Side-chain edits in a minibinder designed against a DUF5640 domain-containing protein

The target was a DUF5640 domain-containing protein from Lentilactobacillus, or possibly one domain of it: MKFWKPIVLSVAGLSLGLAAANPSQSQASARSIPTSLRGTWTGVYKTTNHGYPFTIKIAKYTLAQNNYKYHLKTTKNAKASNTFTLSSKPNKKGYWRFILTSSNDKMYLKRTTKNGRAALIRYSYDENHKPVVQYLYHH

The starting binder had 88 residues: MTPREEAIKEFEKVAKKVVKIGVKEAKKHPELSKKELVKKLEKLQDKELNKETKLYEKLLKKGFPAISYLAVRAEVMDAAVNEFLKKI

The two are predicted to dock like this:
Amino acid sequence: MKFWKPIVLSVAGLSLGLAAANPSQSQASARSIPTSLRGTWTGVYKTTNHGYPFTIKIAKYTLAQNNYKYHLKTTKNAKASNTFTLSSKPNKKGYWRFILTSSNDKMYLKRTTKNGRAALIRYSYDENHKPVVQYLYHH
Amino acid sequence: MTPREEAIKEFEKVAKKVVKIGVKEAKKHPELSKKELVKKLEKLQDKELNKETKLYEKLLKKGFPAISYLAVRAEVMDAAVNEFLKKI
Repeated sequence: MKFWKPIVLSVAGLSLGLAAANPSQSQASARSIPTSLRGTWTGVYKTTNHGYPFTIKIAKYTLAQNNYKYHLKTTKNAKASNTFTLSSKPNKKGYWRFILTSSNDKMYLKRTTKNGRAALIRYSYDENHKPVVQYLYHH
Repeated sequence: MTPREEAIKEFEKVAKKVVKIGVKEAKKHPELSKKELVKKLEKLQDKELNKETKLYEKLLKKGFPAISYLAVRAEVMDAAVNEFLKKI
């Protein structure tokens, strides 16, 4: 079985990490996910052979990928492990910051248009702190 | 064992099971194209891997980022499709 092949993550030349360190305005939490980010969005993981499609579903208070669902953190669900916080406004480049509460993972989403289609740009960071950039298209 | 290695190990267990089932199913359906058989395999793979919610939560608590977990999952699923195609 050849499952040990190196896993390569795509890297775009965007330097989002520096913009994400704007602490004064980024500490306030949104009460809901912005309407512009809501919907069902499809992307493709870059893999060695064929690529592998995935879907995320973003609603008013939830973000779901595959079967795993995250809820916007509130005082009522403060102890739940499947929550996130969200910046109260986008940064200067238009990105909204999501922070997964249990892991302190940061994920940045921006609404855009790519190839004439409604899209999201997603920045995430792997375990080596390398950026992973993906486009997700509206379905 | 690192979180990445633990994820690979568990995903490979599922992949081996699913490929075995998929080859058996492919023999029952000589009328299906390879493309159709791959679609069936991918659906089964997703279904089985979606049951791994506890592993996901465990590794996130160990500091393994969600993007890393899901990217590794995708890579193993892609390798499993490739292995399946070699066997049919």

The site combined tyrosine-rich strands with their adjoining loops. The binder's fourth helix lay across target Tyr45 and Tyr52, reaching from target Asp105 and Glu127 to the target loop spanning Thr47 to His50. Its second helix met target Tyr52 and Asn67, and its third met target Tyr68 and Tyr70.

Nothing was measured experimentally; the structures and binding effects are all computational predictions. Each candidate was made from the best design so far, the template, and ranked against it.

With F64K+I67T+M77I, predicted association with the target deteriorated sharply. In the template, binder Phe64 rested on target Glu127, binder Ile67 on target Ser124 and Val132, and binder Met77 on target Tyr52. The candidate could not be placed reliably. Lost nonpolar packing is a plausible cause, but no single edit could be blamed.

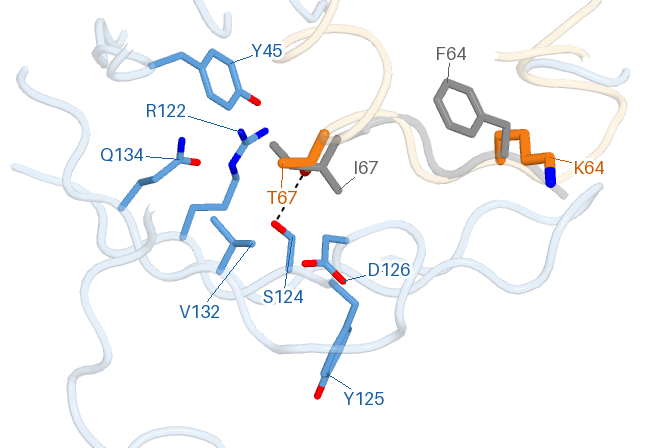
I67T and F64K near target Ser124, Asp126 and Val132, with old side chains gray, new ones orange and target residues blue. Only one of the repeated predictions is pictured each time, with dashes for its possible hydrogen bonds; some don't hold up in repeat predictions, and the text doesn't count them.

Applied to the template, E83W was predicted to be binding-neutral. Binder Glu83, on the fourth helix, only grazed target Met1, and the larger tryptophan found no lasting partner.

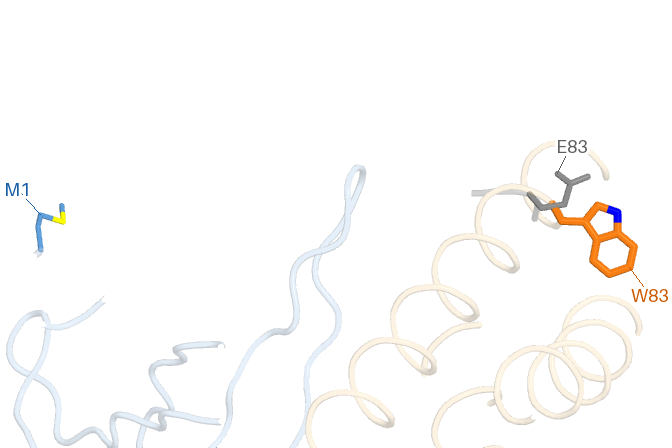
E83W beside target Met1.

Consider E12L+F64R+I67V. Predicted affinity fell far below the template's, and no dependable pose emerged. The edits altered binder Glu12, which lay on target Phe3 from the first helix, along with the binder residues covering target Glu127, Ser124 and Val132. Again, a positive charge had replaced the ring of binder Phe64.

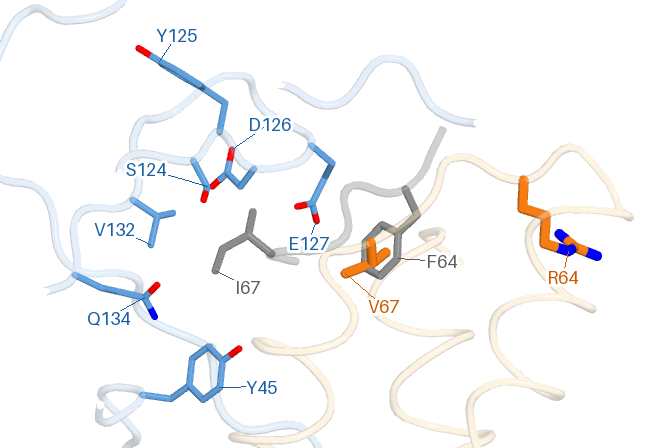
I67V and F64R laid onto the template's pose, with target Ser124, Glu127 and Val132.

With N50S+A66Q+I67V, modelled association held. Binder Ser50 and Gln66 kept the backbone hydrogen bonds to target Asn67 and Asp105, respectively, and the glutamine added a bond to target Tyr70. Binder Val67 still covered target Ser124 and Val132, suggesting that the preceding loss owed more to F64R or E12L.

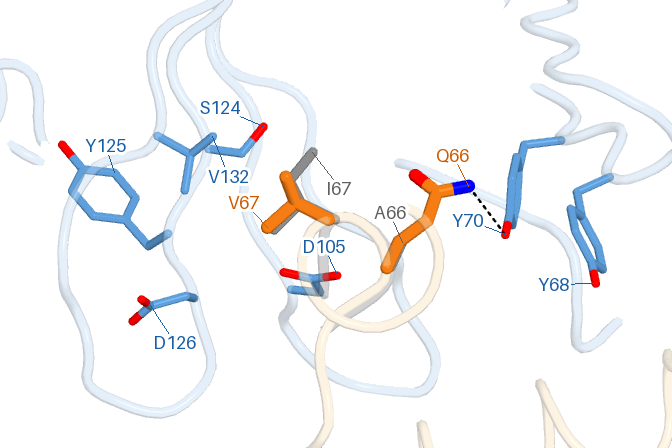
I67V and A66Q with target Tyr70, Asp105, Ser124 and Val132.

Applied to the template, E12V+E57W+S68P strongly disfavored predicted binding and left the pose uncertain. Binder Glu12 had touched target Phe3, while binder Glu57 had no consistent partner. Binder Ser68, early in the fourth helix, had hydrogen-bonded to target Glu127, including its backbone. Proline has neither a hydroxyl nor an amide hydrogen, making it a reasonable suspect, although it was not tested alone.

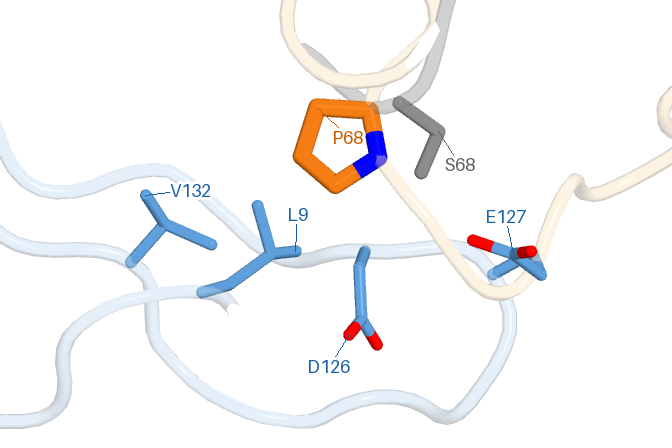
S68P laid onto the template's pose, near target Asp126 and Glu127.

Consider E42I. Predicted affinity rose, and this candidate replaced the starting design as the template. At this second-helix position, both side chains lay against target Tyr52, but isoleucine probably suited the ring better by covering it without burying a charge. Elsewhere, binder Leu60 gained packing against target Tyr68 and Tyr70, binder Glu57 bonded to target Ser81, and binder Glu75 lost its bonds to target Thr48.

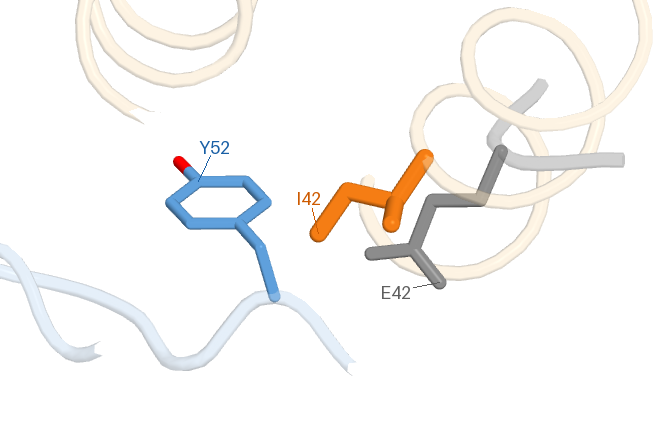
E42I beside target Tyr52.

With Y56W, predicted association was about unchanged. On the binder's third helix, tryptophan reproduced the tyrosine's packing against target Tyr68 and Tyr70 and its hydrogen bond to the latter. The bigger ring brought no evident advantage.

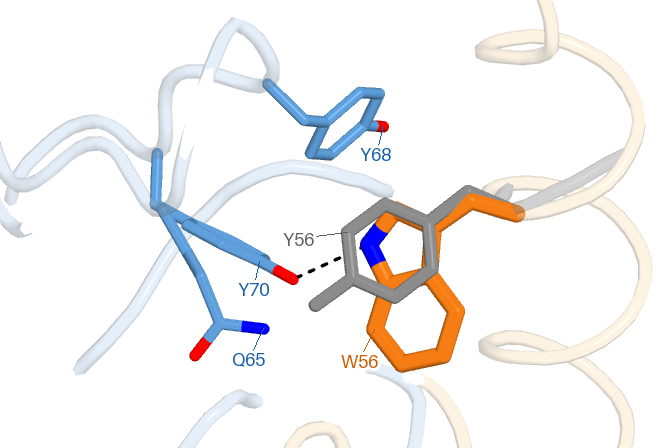
Y56W with target Gln65, Tyr68 and Tyr70.

Applied to the template, L60E+P65R+E83N was computed to be binding-neutral. Binder Arg65, in the loop before the fourth helix, formed a salt bridge with target Asp105 but lost the proline's contact with target Asp126. Binder Glu60 bonded to target Tyr70 while giving up the leucine's contacts with target Tyr68 and Ser103. Binder position 83 stayed unengaged. Gains and losses may have cancelled.

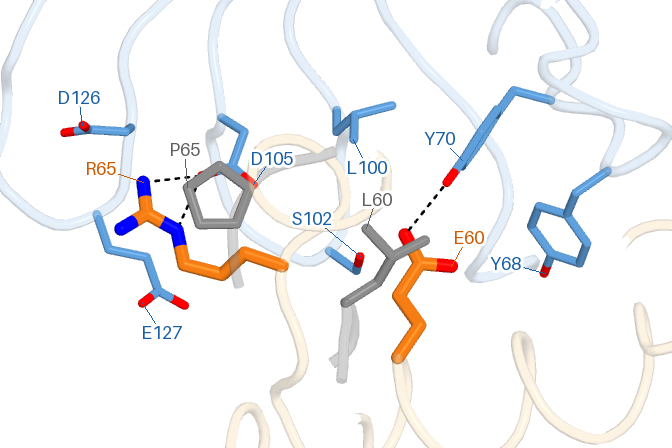
L60E and P65R with target Tyr68, Tyr70, Asp105 and Glu127.

Consider A79M. Predicted affinity was neither raised nor lowered. In this template, neither alanine nor methionine at that fourth-helix position engaged the target consistently.

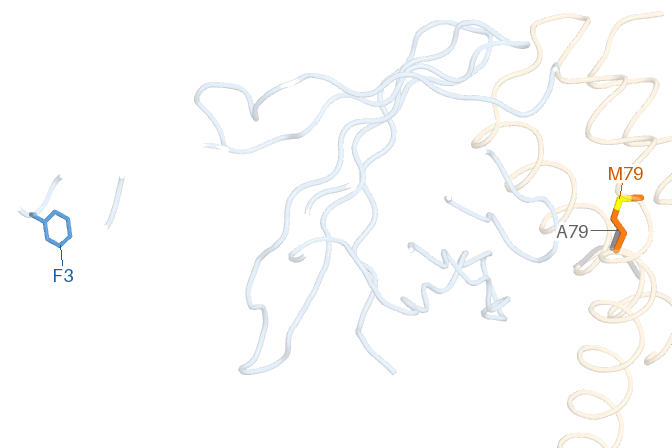
A79M with target Phe3.

With Y56F, computed association held. Binder Phe56 stayed against target Tyr68 and Tyr70 but lacked the hydroxyl for a hydrogen bond to the latter, so that bond apparently contributed little.

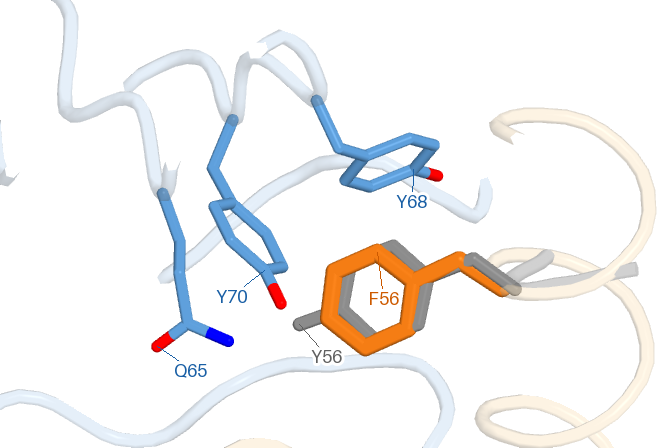
Y56F with target Gln65, Tyr68 and Tyr70.

Applied to the template, E57R+D78L strongly disfavored modelled binding, and the pose moved. Binder Arg57 lost the glutamate's contacts with target Tyr68 and Ser81. On the fourth helix, binder Asp78 had hydrogen-bonded to target Thr47 and Tyr52, whereas leucine merely rested against target His50, Gly51 and Tyr52. Either loss of polar contacts could have mattered.

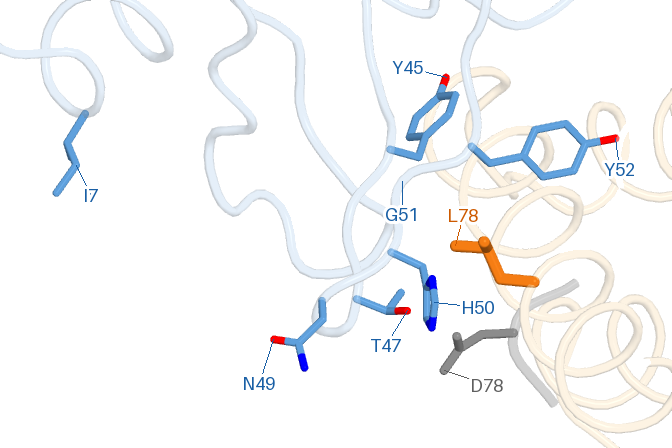
D78L among target Thr47, His50, Gly51 and Tyr52.

Consider D78I alone. Predicted affinity was greatly lowered. Isoleucine still touched target Tyr52, but the aspartate's hydrogen bonds were gone, and new contacts elsewhere did not compensate. Together with the leucine variant, this suggested that the target loop around Thr47 needed a compact hydrogen-bond acceptor.

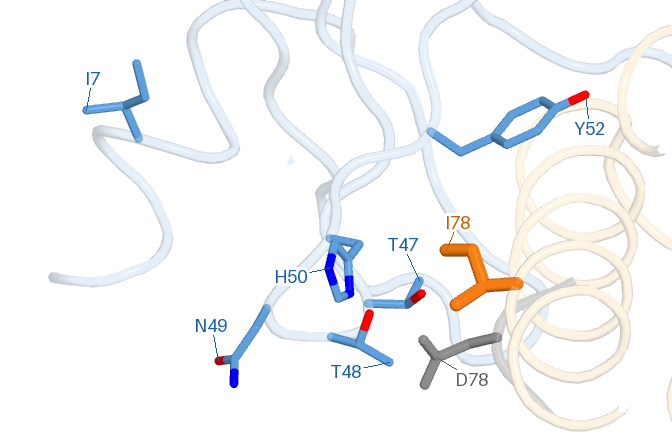
D78I among target Thr47, Asn49, His50 and Tyr52.

With Y56L+R73Q, predicted association improved, and both edits joined E42I in the template. Binder Leu56 kept contact with target Tyr68 but let go of target Tyr70. Binder Gln73, like the arginine before it, only brushed target Asn66. Meanwhile, binder Ile42 reached target Pro53, and binder Gln45 engaged target Tyr52. The local contacts did not explain the gain, and neither edit could be credited separately.

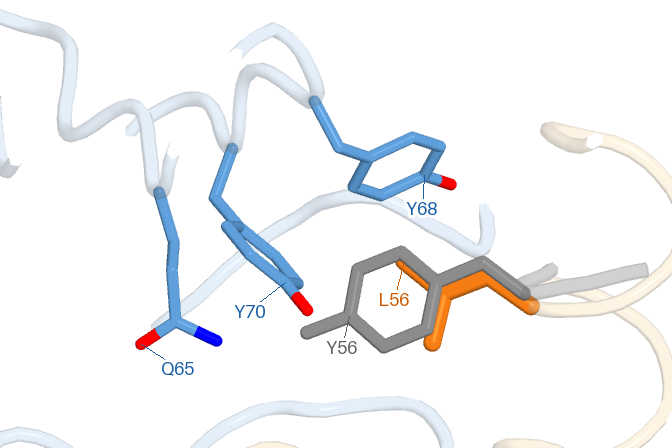
Y56L with target Gln65, Tyr68 and Tyr70.

Applied to this template, V81T was neutral for predicted binding. Threonine is close to valine in shape, and it sat against target His50 from the fourth helix just as valine had.

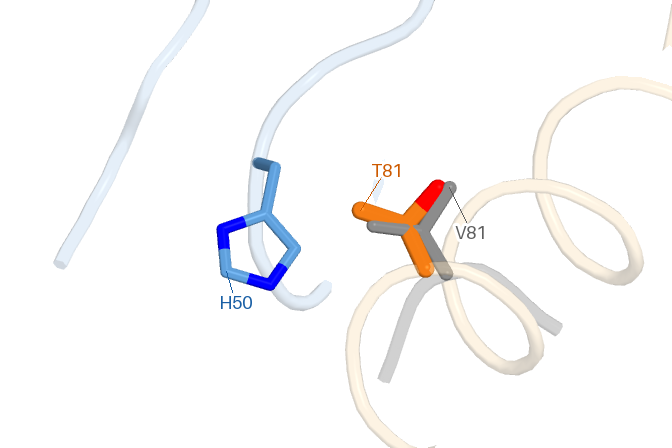
V81T beside target His50.

Consider V38F+N82S. Computed affinity was lowered. Binder Val38 had leaned on target Phe3, a contact the bulkier phenylalanine did not maintain. Binder Ser82 kept the asparagine's hydrogen bond to target His50 and exchanged packing against target Asn49 for a hydrogen bond. Packing against target Pro53 and bonds to target Asn67 were also lost, so the second helix may have been less well seated.

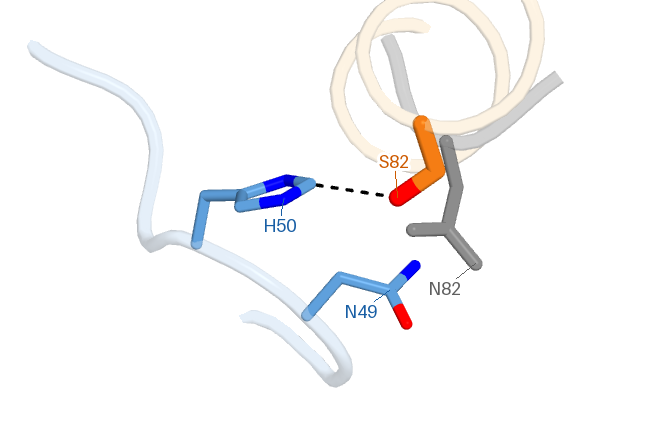
N82S with target Asn49 and His50.

With L56A+L85F, predicted association held. Even alanine at binder position 56 reached target Tyr68, while binder Phe85 lost the leucine's contact with target Phe3. A large side chain at binder position 56 thus appeared unnecessary.

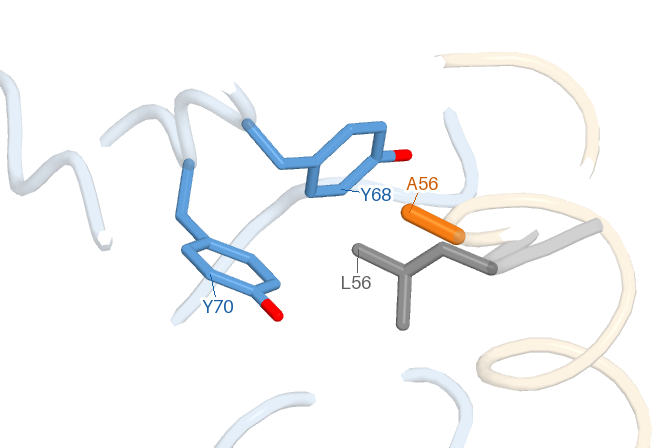
L56A with target Tyr68 and Tyr70.

Applied to the template, E57L+A66K+L85K heavily disfavored predicted binding, and the binder changed position. Binder Leu57 lost the glutamate's hydrogen bond to target Tyr68 and most of its packing there. Binder Lys66 added contacts with target Tyr70, while binder Lys85 left target Phe3. The lost contacts or the large shift toward positive charge could have been responsible.

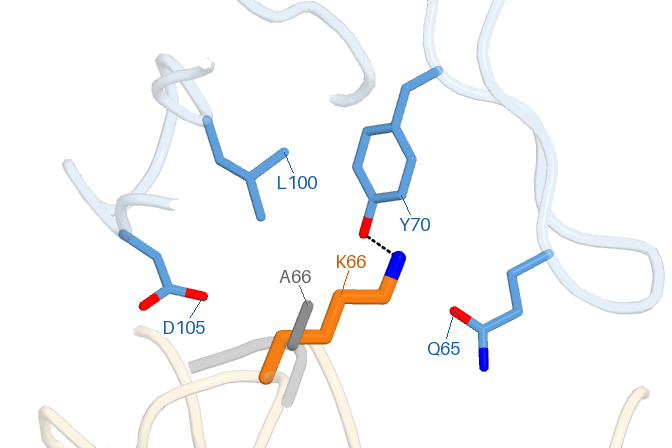
A66K with target Gln65, Tyr70, Leu100 and Asp105.

Consider D46V+E75D+V81T. Predicted affinity was raised, and the candidate became the template. On the second helix, binder Val46 traded the aspartate's hydrogen bond to target Asn67 for packing against target Tyr52 and Pro53. The shorter binder Asp75 lost the glutamate's bonds to target Thr48 and scarcely reached target Thr47, while binder Thr81 stayed on target His50. Since V81T alone had been neutral, the new nonpolar packing is an attractive explanation, though it could not be separated from E75D.

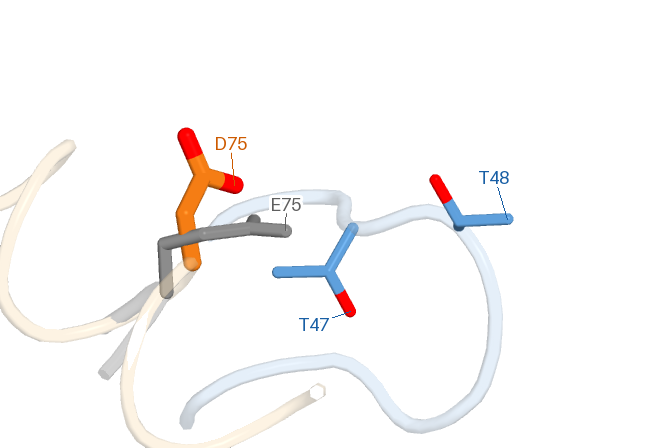
E75D with target Thr47 and Thr48.

With N82F, modelled association stayed level. Binder Asn82 had hydrogen-bonded to target His50, and phenylalanine made no persistent contact, so this bond at the edge of the interface seemed dispensable.

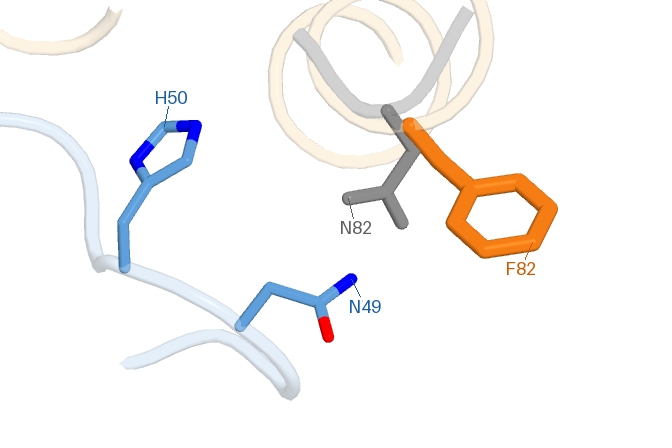
N82F with target Asn49 and His50.

The best design overall carried E42I+D46V+Y56L+R73Q+E75D+V81T. It ranked far above the start in predicted binding and had a confidently modelled interface. Its sequence was: MTPREEAIKEFEKVAKKVVKIGVKEAKKHPELSKKELVKKLIKLQVKELNKETKLLEKLLKKGFPAISYLAVQADVMDAATNEFLKKI

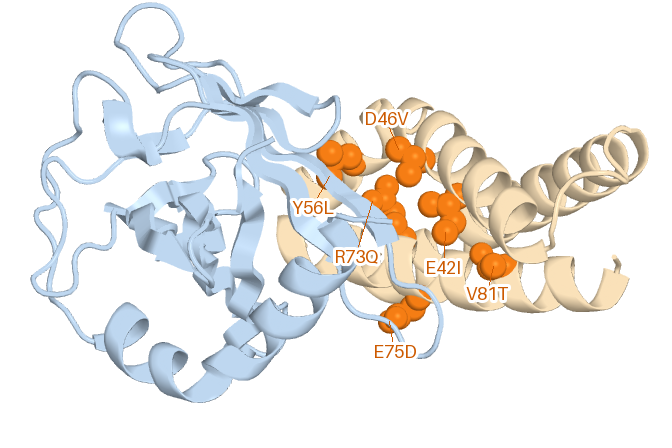
The final complex, with the target pale blue, the binder pale orange and side chains that differ from the start as orange spheres.

Taken together, the predictions favored nonpolar cover for target Tyr45, Tyr52 and Pro53, supplied in the final model largely by binder Val46, Leu49, Leu70, Ala71, Ala74 and Met77. On the binder's second helix, they favored branched hydrophobic residues over acids at position 42 and probably 46. Only the first was shown by a single edit, and its contact with target Tyr52 did not persist in the final model.

The clearest polar preference was for binder Asp78, which ended up hydrogen-bonded to target Thr47, Asn49 and His50. The predictions also favored keeping the ring of binder Phe64 and the hydroxyl of binder Ser68 at target Glu127, a branched nonpolar residue at binder position 67 over target Val132, and binder Glu57 at target Tyr68, although that evidence came entirely from combined edits. Binder position 56 accepted side chains from alanine to tryptophan, and extra bulk at binder positions 79, 82 and 83 bought nothing. The predictions argued most clearly against a hydrophobic replacement for binder Asp78 and, more tentatively, against a positive charge at binder position 64, proline at 68, or loss of the glutamates at 12 and 57.